# Side-chain choices for a nanobody against ClpS

The site on the ATP-dependent Clp protease adaptor ClpS from Acuticoccus poses a mixed chemical problem. A binder must cover a helical face where threonines mingle with hydrophobic side chains, satisfy the backbone of a neighboring strand, and accommodate charges of both signs around the rim.

Target sequence: MTTDTTATPELKTATKPKAERPKLHKVLLLNDDYTPREFVVRVLKAVFRIGGETAHTIMMTAHQKGACVVSVYPAQVAETKANEANAMAQDAGHPLQFTTEPEE

Starting nanobody sequence: QVQLVETGGGLVQAGGSLRLSCAASGRTFSSYPMAWFRQAPGTEREFVALINPDGSAYYADSVKGRFVISRDNDKNMAYLQMNSLKSEDTAIYYCGAIPIRPRGRGVYEILKLYWGQGTQVTVSS

Backbone model:
């Protein structure tokens, strides 16, 4: 796992060349048997701006298959979104979890 | 591309039954999960039932025990048998096809959602 281990205290605009392709990461929704389905859909809509039908389908797919891809972003954005979604779940007392991993 | 056409909707008395059909066109029907969603006026589209290619099925709590989803892969058909209908079941019912791709280790990705035009079910008291 090479997702940013961003302990770097002063991370500004990276010095990477402007032409370099940003590394893409998937955000994954992991199934759990306890989080209410309505709550999962609400998080998907609020954090990831996913339409209701797609959000329901992602939630059901994760429930049935174990995990479903939510969306793909540059690595830092993916981490930020996953952290935001996980914080919402934590604040509501649910075990719902989102993770990230490299696109390929 | 997949095209979906729902039939079998209509007016029925509470306690009655209806069977909805969904005809799918496309070469890969047998590999897609199929689903039914419904939408009552003023509400968001609500999940009703889903059936996997292997025949395993899942239901919303509100319909469990009353509705049965099934499929016929040879005819490219999905069905929703609706029993013990209630006024709350009144809605437009949409058939959906959900191509998904495995990404390994139990992770799946939704490629696209296909929806039919819907069929009206009205349950009168």
């Amino acid at each position: 796992m090479t997702t940013d281990t961003t302990a770097t205290p002063e991370l500004k605009t990276a010095t990477k060349p402007k032409a370099e392709r940003p590394k893409l990461h998937k955000v994954l929704l992991l199934n759990d048997d306890y989080t209410p389905r309505e709550f999962v859909v609400r998080v998907l809509k609020a954090v990831f701006r996913i339409g209701g039908e797609t959000a329901h389908t992602i939630m059901m797919t994760a429930h049935q298959k174990g995990a479903c891809v939510v969306s793909v972003y540059p690595a830092q954005v993916a981490e930020t979104k996953a952290n935001e979604a996980n914080a919402m779940a934590q604040d509501a007392g649910h075990p719902l979890q989102f993770t990230t991993e490299p696109e390929e | 591309q997949v095209q979906l056409v729902e039939t079998g909707g209509g007016l029925v008395q509470a306690g009655g039954s209806l069977r909805l059909s969904c005809a799918a066109s496309g070469r890969t029907f047998s590999s897609y999960p199929m689903a039914w969603f419904r939408q009552a006026p003023g509400t968001e589209r609500e999940f009703v039932a889903l059936i996997n290619p292997d025949g395993s099925a899942y239901y919303a709590d509100s319909v469990k025990g009353r509705f049965v989803i099934s499929r016929d892969n040879d005819k490219n058909m999905a069905y929703l048998q609706m029993n013990s209908l209630k006024s709350e079941d009144t809605a437009i019912y949409y058939c959906g096809a959900i191509p998904i791709r495995p990404r390994g280790r139990g992770v799946y990705e939704i490629l696209k959602l296909y929806w039919g035009q819907g069929t009206q079910v009205t349950v009168s008291s």

All structures and binding effects described here are computed, not measured. Numbering runs sequentially along each chain and follows no antibody scheme.

In the starting model, the nanobody's framework and CDR3 lie against the helical face, and CDR3 also pairs with the strand at target Ala67 and Val69. Each candidate adds a mutation to the reference, the best design so far, and is compared with it.

## L113W

Binder Leu113, in CDR3, rests against target Glu53, Thr54 and Thr57. The L113W variant will presumably bind far more weakly than the reference. The model cannot place this candidate reliably, so its contacts are unknown. The indole may be too large to fit against the helix.

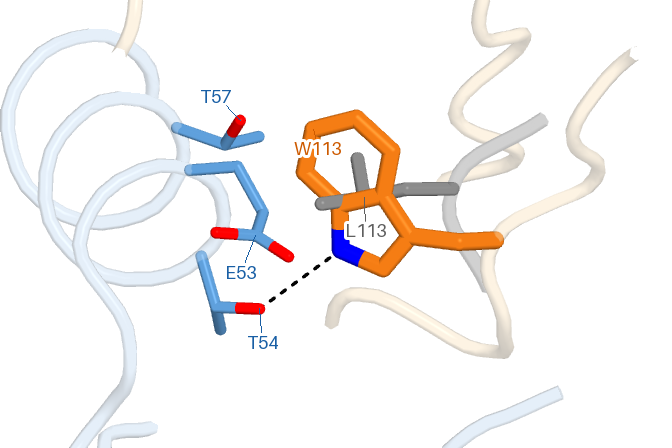
L113W beside target Glu53, Thr54 and Thr57, with the old side chain gray, the new one orange and target residues blue. These views use one predicted model apiece and draw its polar contacts as dashes; the description keeps to bonds found in a majority of the models.

## E109R

Binder Glu109, in CDR3, touches target Val69. Per the model, E109R probably impairs recognition of the target. Arg109 keeps that contact and forms a salt bridge with target Glu103, but it sits near target Lys26, and binder Arg103 loses its own bridge to Glu103. The mutation seems to trade one ion pair for another while adding repulsion.

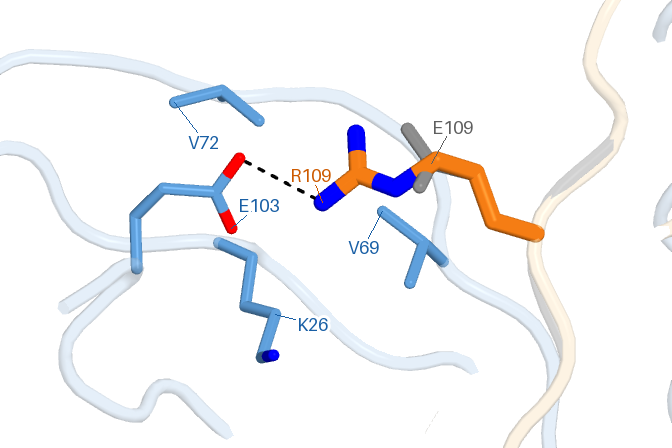
E109R with target Lys26, Val69, Val72 and Glu103.

## Y108F

Binder Tyr108, in CDR3, lies against target Lys65 and makes backbone hydrogen bonds with target Ala67 and Val69. Introducing Y108F leaves predicted affinity about unchanged. Phenylalanine preserves these contacts, suggesting that the hydroxyl contributes little. The reference keeps tyrosine.

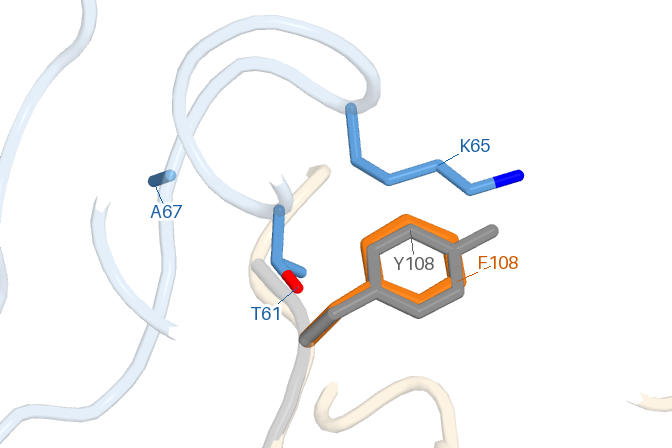
Y108F with target Thr61, Lys65 and Ala67.

## I110L

Binder Ile110, in CDR3, nestles among target Thr57, Ile58 and Cys68. The model's output for I110L is improved binding, and the mutation is carried forward. Leu110 retains only Thr57 here, while binder Leu113 loses contact with target Thr54 and Thr57. These contacts do not explain the gain.

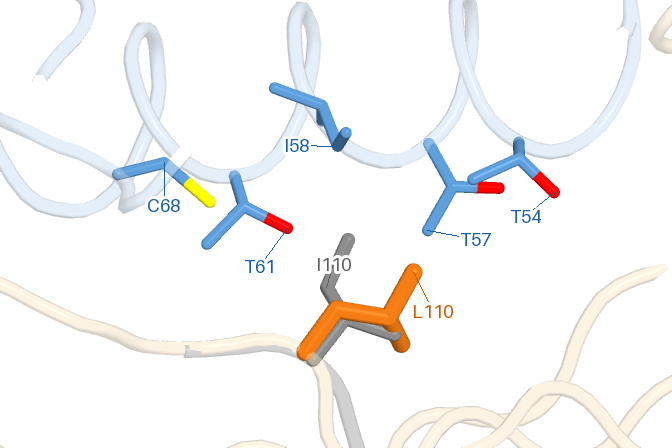
I110L with target Thr54, Thr57, Ile58, Thr61 and Cys68.

## Y108V

Binder Tyr108 still meets target Lys65 with its side chain and the strand with its backbone. Variant Y108V, modelled against the target, shows a large loss in affinity. No dependable bound arrangement emerges. Since phenylalanine is tolerated, the aromatic ring probably supports this segment in a way that short, branched valine cannot.

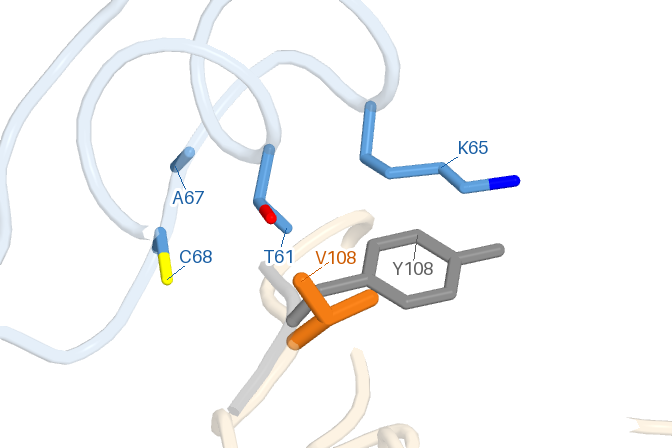
Y108V with target Thr61, Lys65, Ala67 and Cys68.

## R105Y

Binder Arg105, in CDR3, has no persistent contact with the target. The R105Y variant is expected to bind more weakly than the reference. Tyrosine finds no lasting partner either, so direct contacts leave the loss unexplained.

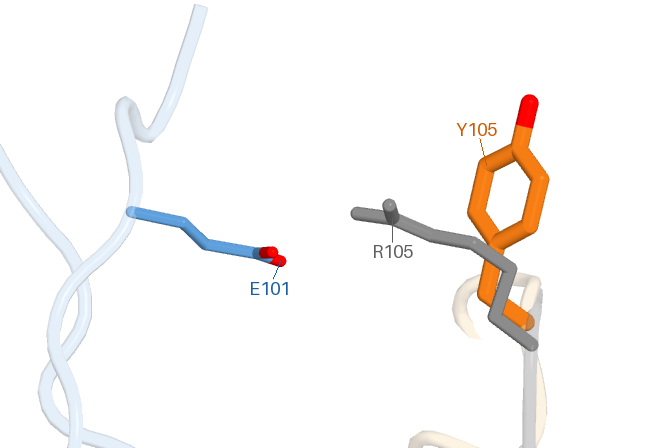
R105Y with target Glu101.

## R105S

The same unengaged binder Arg105 now becomes a small, polar serine. Per the model, R105S probably leaves recognition intact. Ser105 also makes no stable contact, and the reference keeps arginine. The positive charge appears dispensable, so tyrosine's penalty may come from how its ring affects the loop.

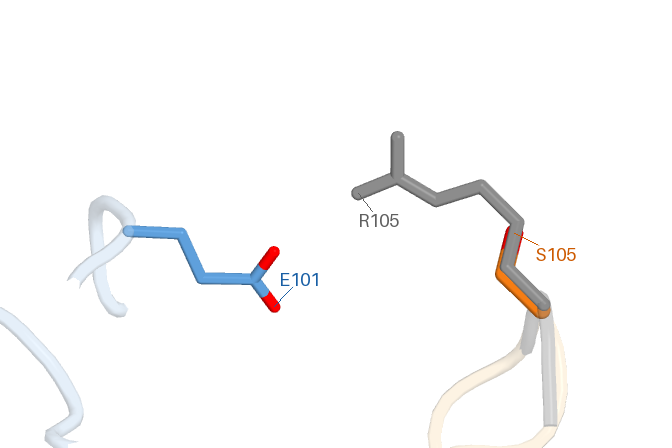
R105S with target Glu101.

## G106T

Binder Gly106, in CDR3, only grazes target Lys65, Gly66 and Ala67. Introducing G106T sharply decreases predicted affinity. Thr106 makes a backbone hydrogen bond with Ala67, and binder Leu113 regains target Thr54, neither of which accounts for a loss. One possibility is that a side chain branched at its beta carbon strains the loop here.

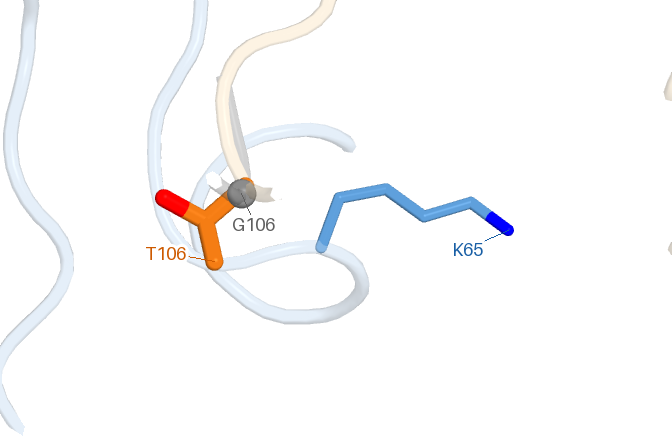
G106T with target Lys65.

## L113I

In the current reference, binder Leu113 leans on target Glu53. For L113I, the model reports improved binding, and this candidate becomes the reference, carrying I110L with it. Ile113 contacts target Thr57 instead. Branching closer to the backbone may suit the threonine's small nonpolar surface, and the tryptophan result likewise suggests that space is limited.

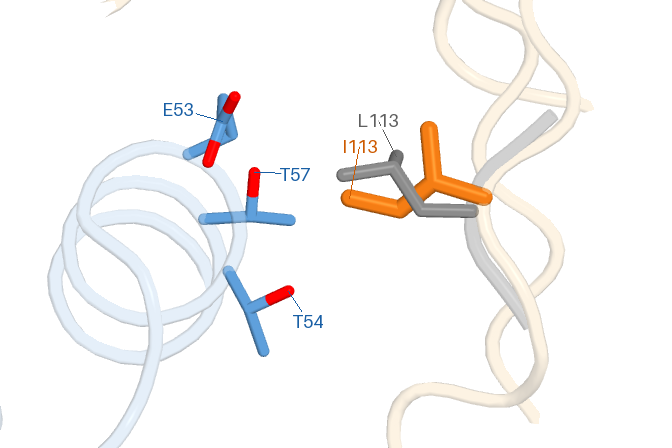
L113I with target Glu53, Thr54 and Thr57.

## N52S

Binder Asn52, in CDR2, hydrogen-bonds to target Gln64. Variant N52S shows a large computed loss in affinity. Serine hardly reaches Gln64, and a salt bridge seen in this reference between binder Arg105 and target Glu101 disappears. Because R105S is tolerated, the missing hydrogen bond is the likelier cause.

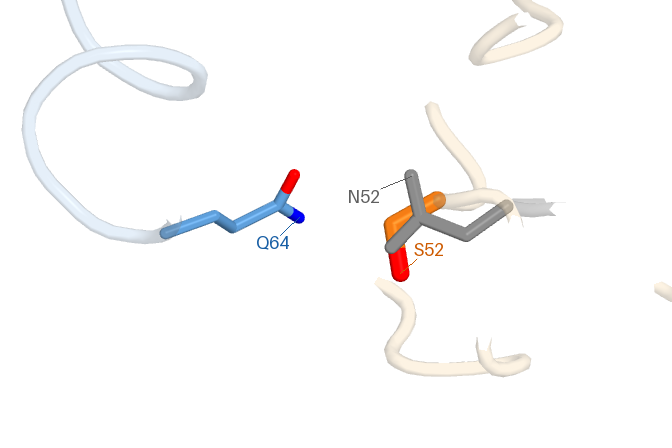
N52S with target Gln64.

## L110V

Binder Leu110 now touches target Thr54 and Thr57. The L110V variant is predicted to bind more strongly than the reference and replaces it, retaining Ile113. Val110 contacts target Thr57, Ile58 and Thr61. The smaller side chain may settle more comfortably against the helix than either leucine or isoleucine. Beta branching alone cannot be the reason, since the original isoleucine has it too.

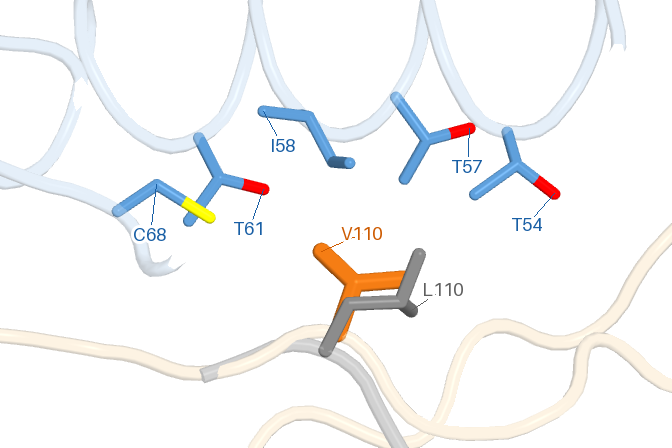
L110V with target Thr54, Thr57, Ile58, Thr61 and Cys68.

## N52V

Binder Asn52, the hydrogen-bond partner of target Gln64, changes to valine. Per the model, N52V probably impairs recognition. Valine presses against Gln64 without a hydrogen bond, and binder Tyr58 shifts from Gln64 to target His63. Together with the serine result, this suggests that the position needs both the reach and the polarity of an amide.

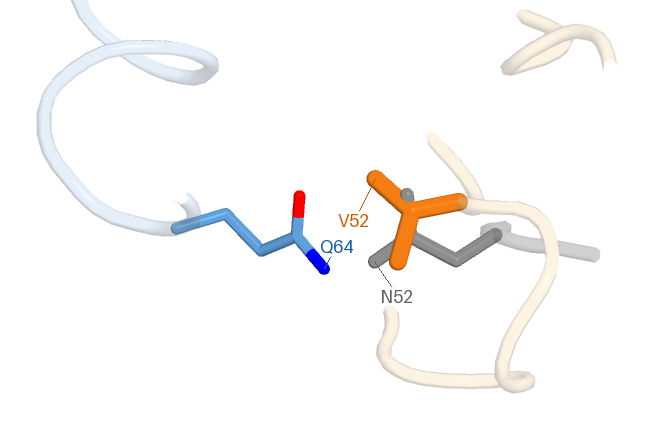
N52V with target Gln64.

## S31T

Binder Ser31, in CDR1, makes no sustained contact with the target. Introducing S31T leaves modelled affinity essentially unchanged. Threonine also stays clear, so its extra methyl group presumably has nothing to engage. The reference keeps serine.

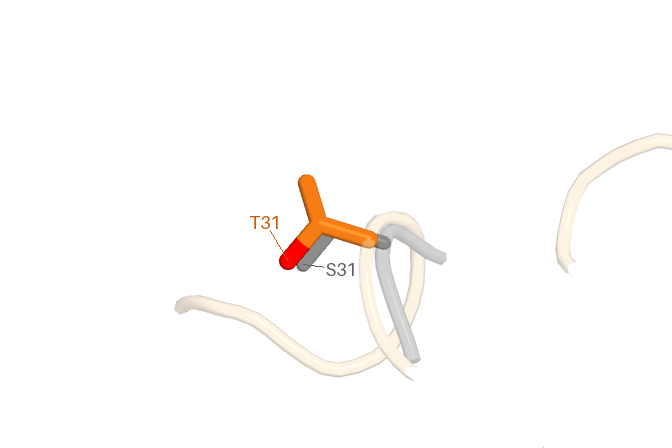
S31T, with no target residue close enough to be drawn.

## G106R

Binder Gly106, which brushes target Lys65, Gly66 and Ala67, becomes arginine. The model's output for G106R is roughly unaltered binding, and glycine stays. Arg106 makes a backbone hydrogen bond with Ala67, and binder Arg103 gains contact with target Val69. Threonine makes the same bond, so the difference plausibly lies in shape: arginine is large but unbranched near the backbone.

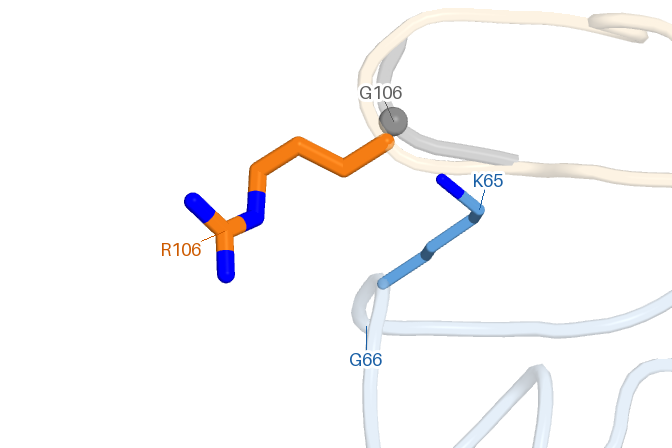
G106R with target Lys65 and Gly66.

## R103L

Binder Arg103, in CDR3, forms a salt bridge with target Glu103 while lying near the like charge of target Lys26. Variant R103L shows a predicted loss in affinity. Leucine rests against Lys26 and binder Gly106 gains a backbone hydrogen bond with target Ala67, but the bridge is gone. The ion pair apparently outweighs the nearby repulsion.

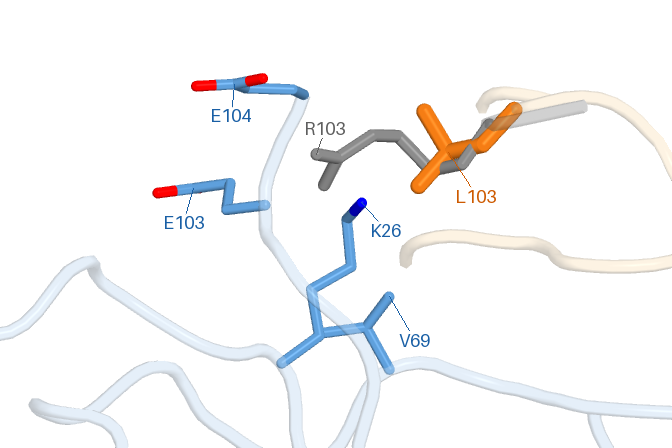
R103L with target Lys26, Val69, Glu103 and Glu104.

## I100H

Binder Ile100, in CDR3, sits against target Thr61. The I100H variant will presumably bind much more weakly than the reference. Histidine hydrogen-bonds to Thr61, binder Arg103 gains contacts with target Lys26 and Val69, and binder Ile113 reaches target Glu53. However, binder Tyr108 loses its backbone bond to target Ala67. The polar ring may disturb both nonpolar packing and strand pairing, at a cost the new contacts do not repay.

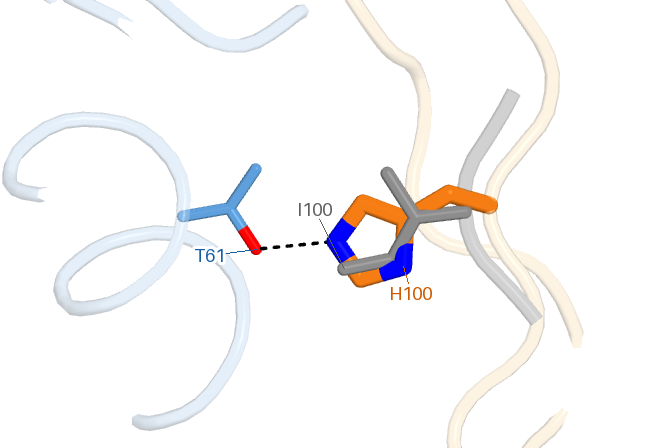
I100H with target Thr61.

## R105K

Binder Arg105 makes only glancing contact with target Glu101 in this reference. Per the model, R105K probably preserves recognition. Lysine has no regular partner, while binder Arg103 picks up target Val69. As with serine, the result suggests that the guanidinium group adds little here. The mutation is not carried forward.

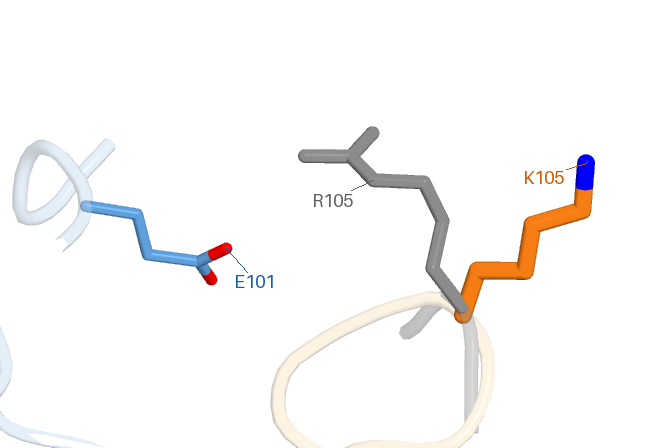
R105K with target Glu101.

## Y58L

Binder Tyr58, in CDR2, spans target Met60 and Gln64. Introducing Y58L decreases computed affinity. Leucine keeps Met60, which binder Phe47 now also touches, but loses Gln64. The longer, flatter tyrosine probably covers these successive turns of the helix better.

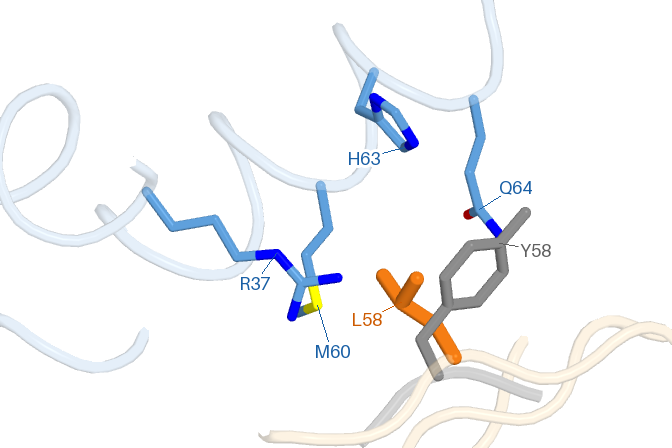
Y58L with target Arg37, Met60, His63 and Gln64.

## The final design: I110V and L113I

The best design overall differs from the start by I110V, reached through leucine, and L113I. It is predicted to bind far better than the starting nanobody, and its interface is modelled with confidence.

Final sequence: QVQLVETGGGLVQAGGSLRLSCAASGRTFSSYPMAWFRQAPGTEREFVALINPDGSAYYADSVKGRFVISRDNDKNMAYLQMNSLKSEDTAIYYCGAIPIRPRGRGVYEVLKIYWGQGTQVTVSS

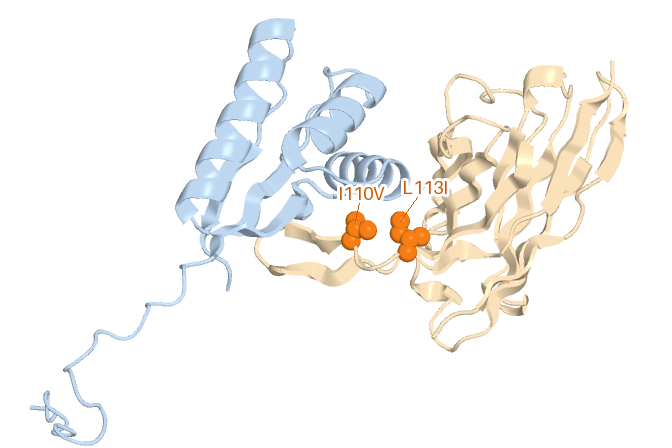
The final complex, with the target pale blue, the binder pale orange and the side chains changed by I110V and L113I as orange spheres.

## What ClpS asks of a binder

Along the target helix, the predictions favor compact aliphatic side chains: binder Val110 against target Thr57, Ile58 and Thr61, binder Ile113 against Thr57, and binder Ile100 against Thr61. Around target Gln64, they favor a hydrogen-bonding amide at binder position 52 and tyrosine at 58.

At the strand, they favor intact backbone pairing with target Ala67 and Val69, supported by tyrosine or phenylalanine at binder position 108. At the rim, they favor binder Arg103 paired with target Glu103. The modelled interface also includes framework salt bridges from binder Glu44 to target Lys45 and from binder Arg45 to target Glu53, plus packing by binder Phe37, Phe47, Ile98 and Trp115, although no candidate tests these.

In the binder, the predictions argue against tryptophan at 113, histidine at 100, valine at 108, threonine at 106, arginine at 109, serine or valine at 52, and leucine at 58 or 103. Position 31 accepts threonine, 106 accepts arginine, and 105 accepts serine or lysine but not tyrosine. The predicted gains all come from small changes in hydrophobic shape near target Thr57.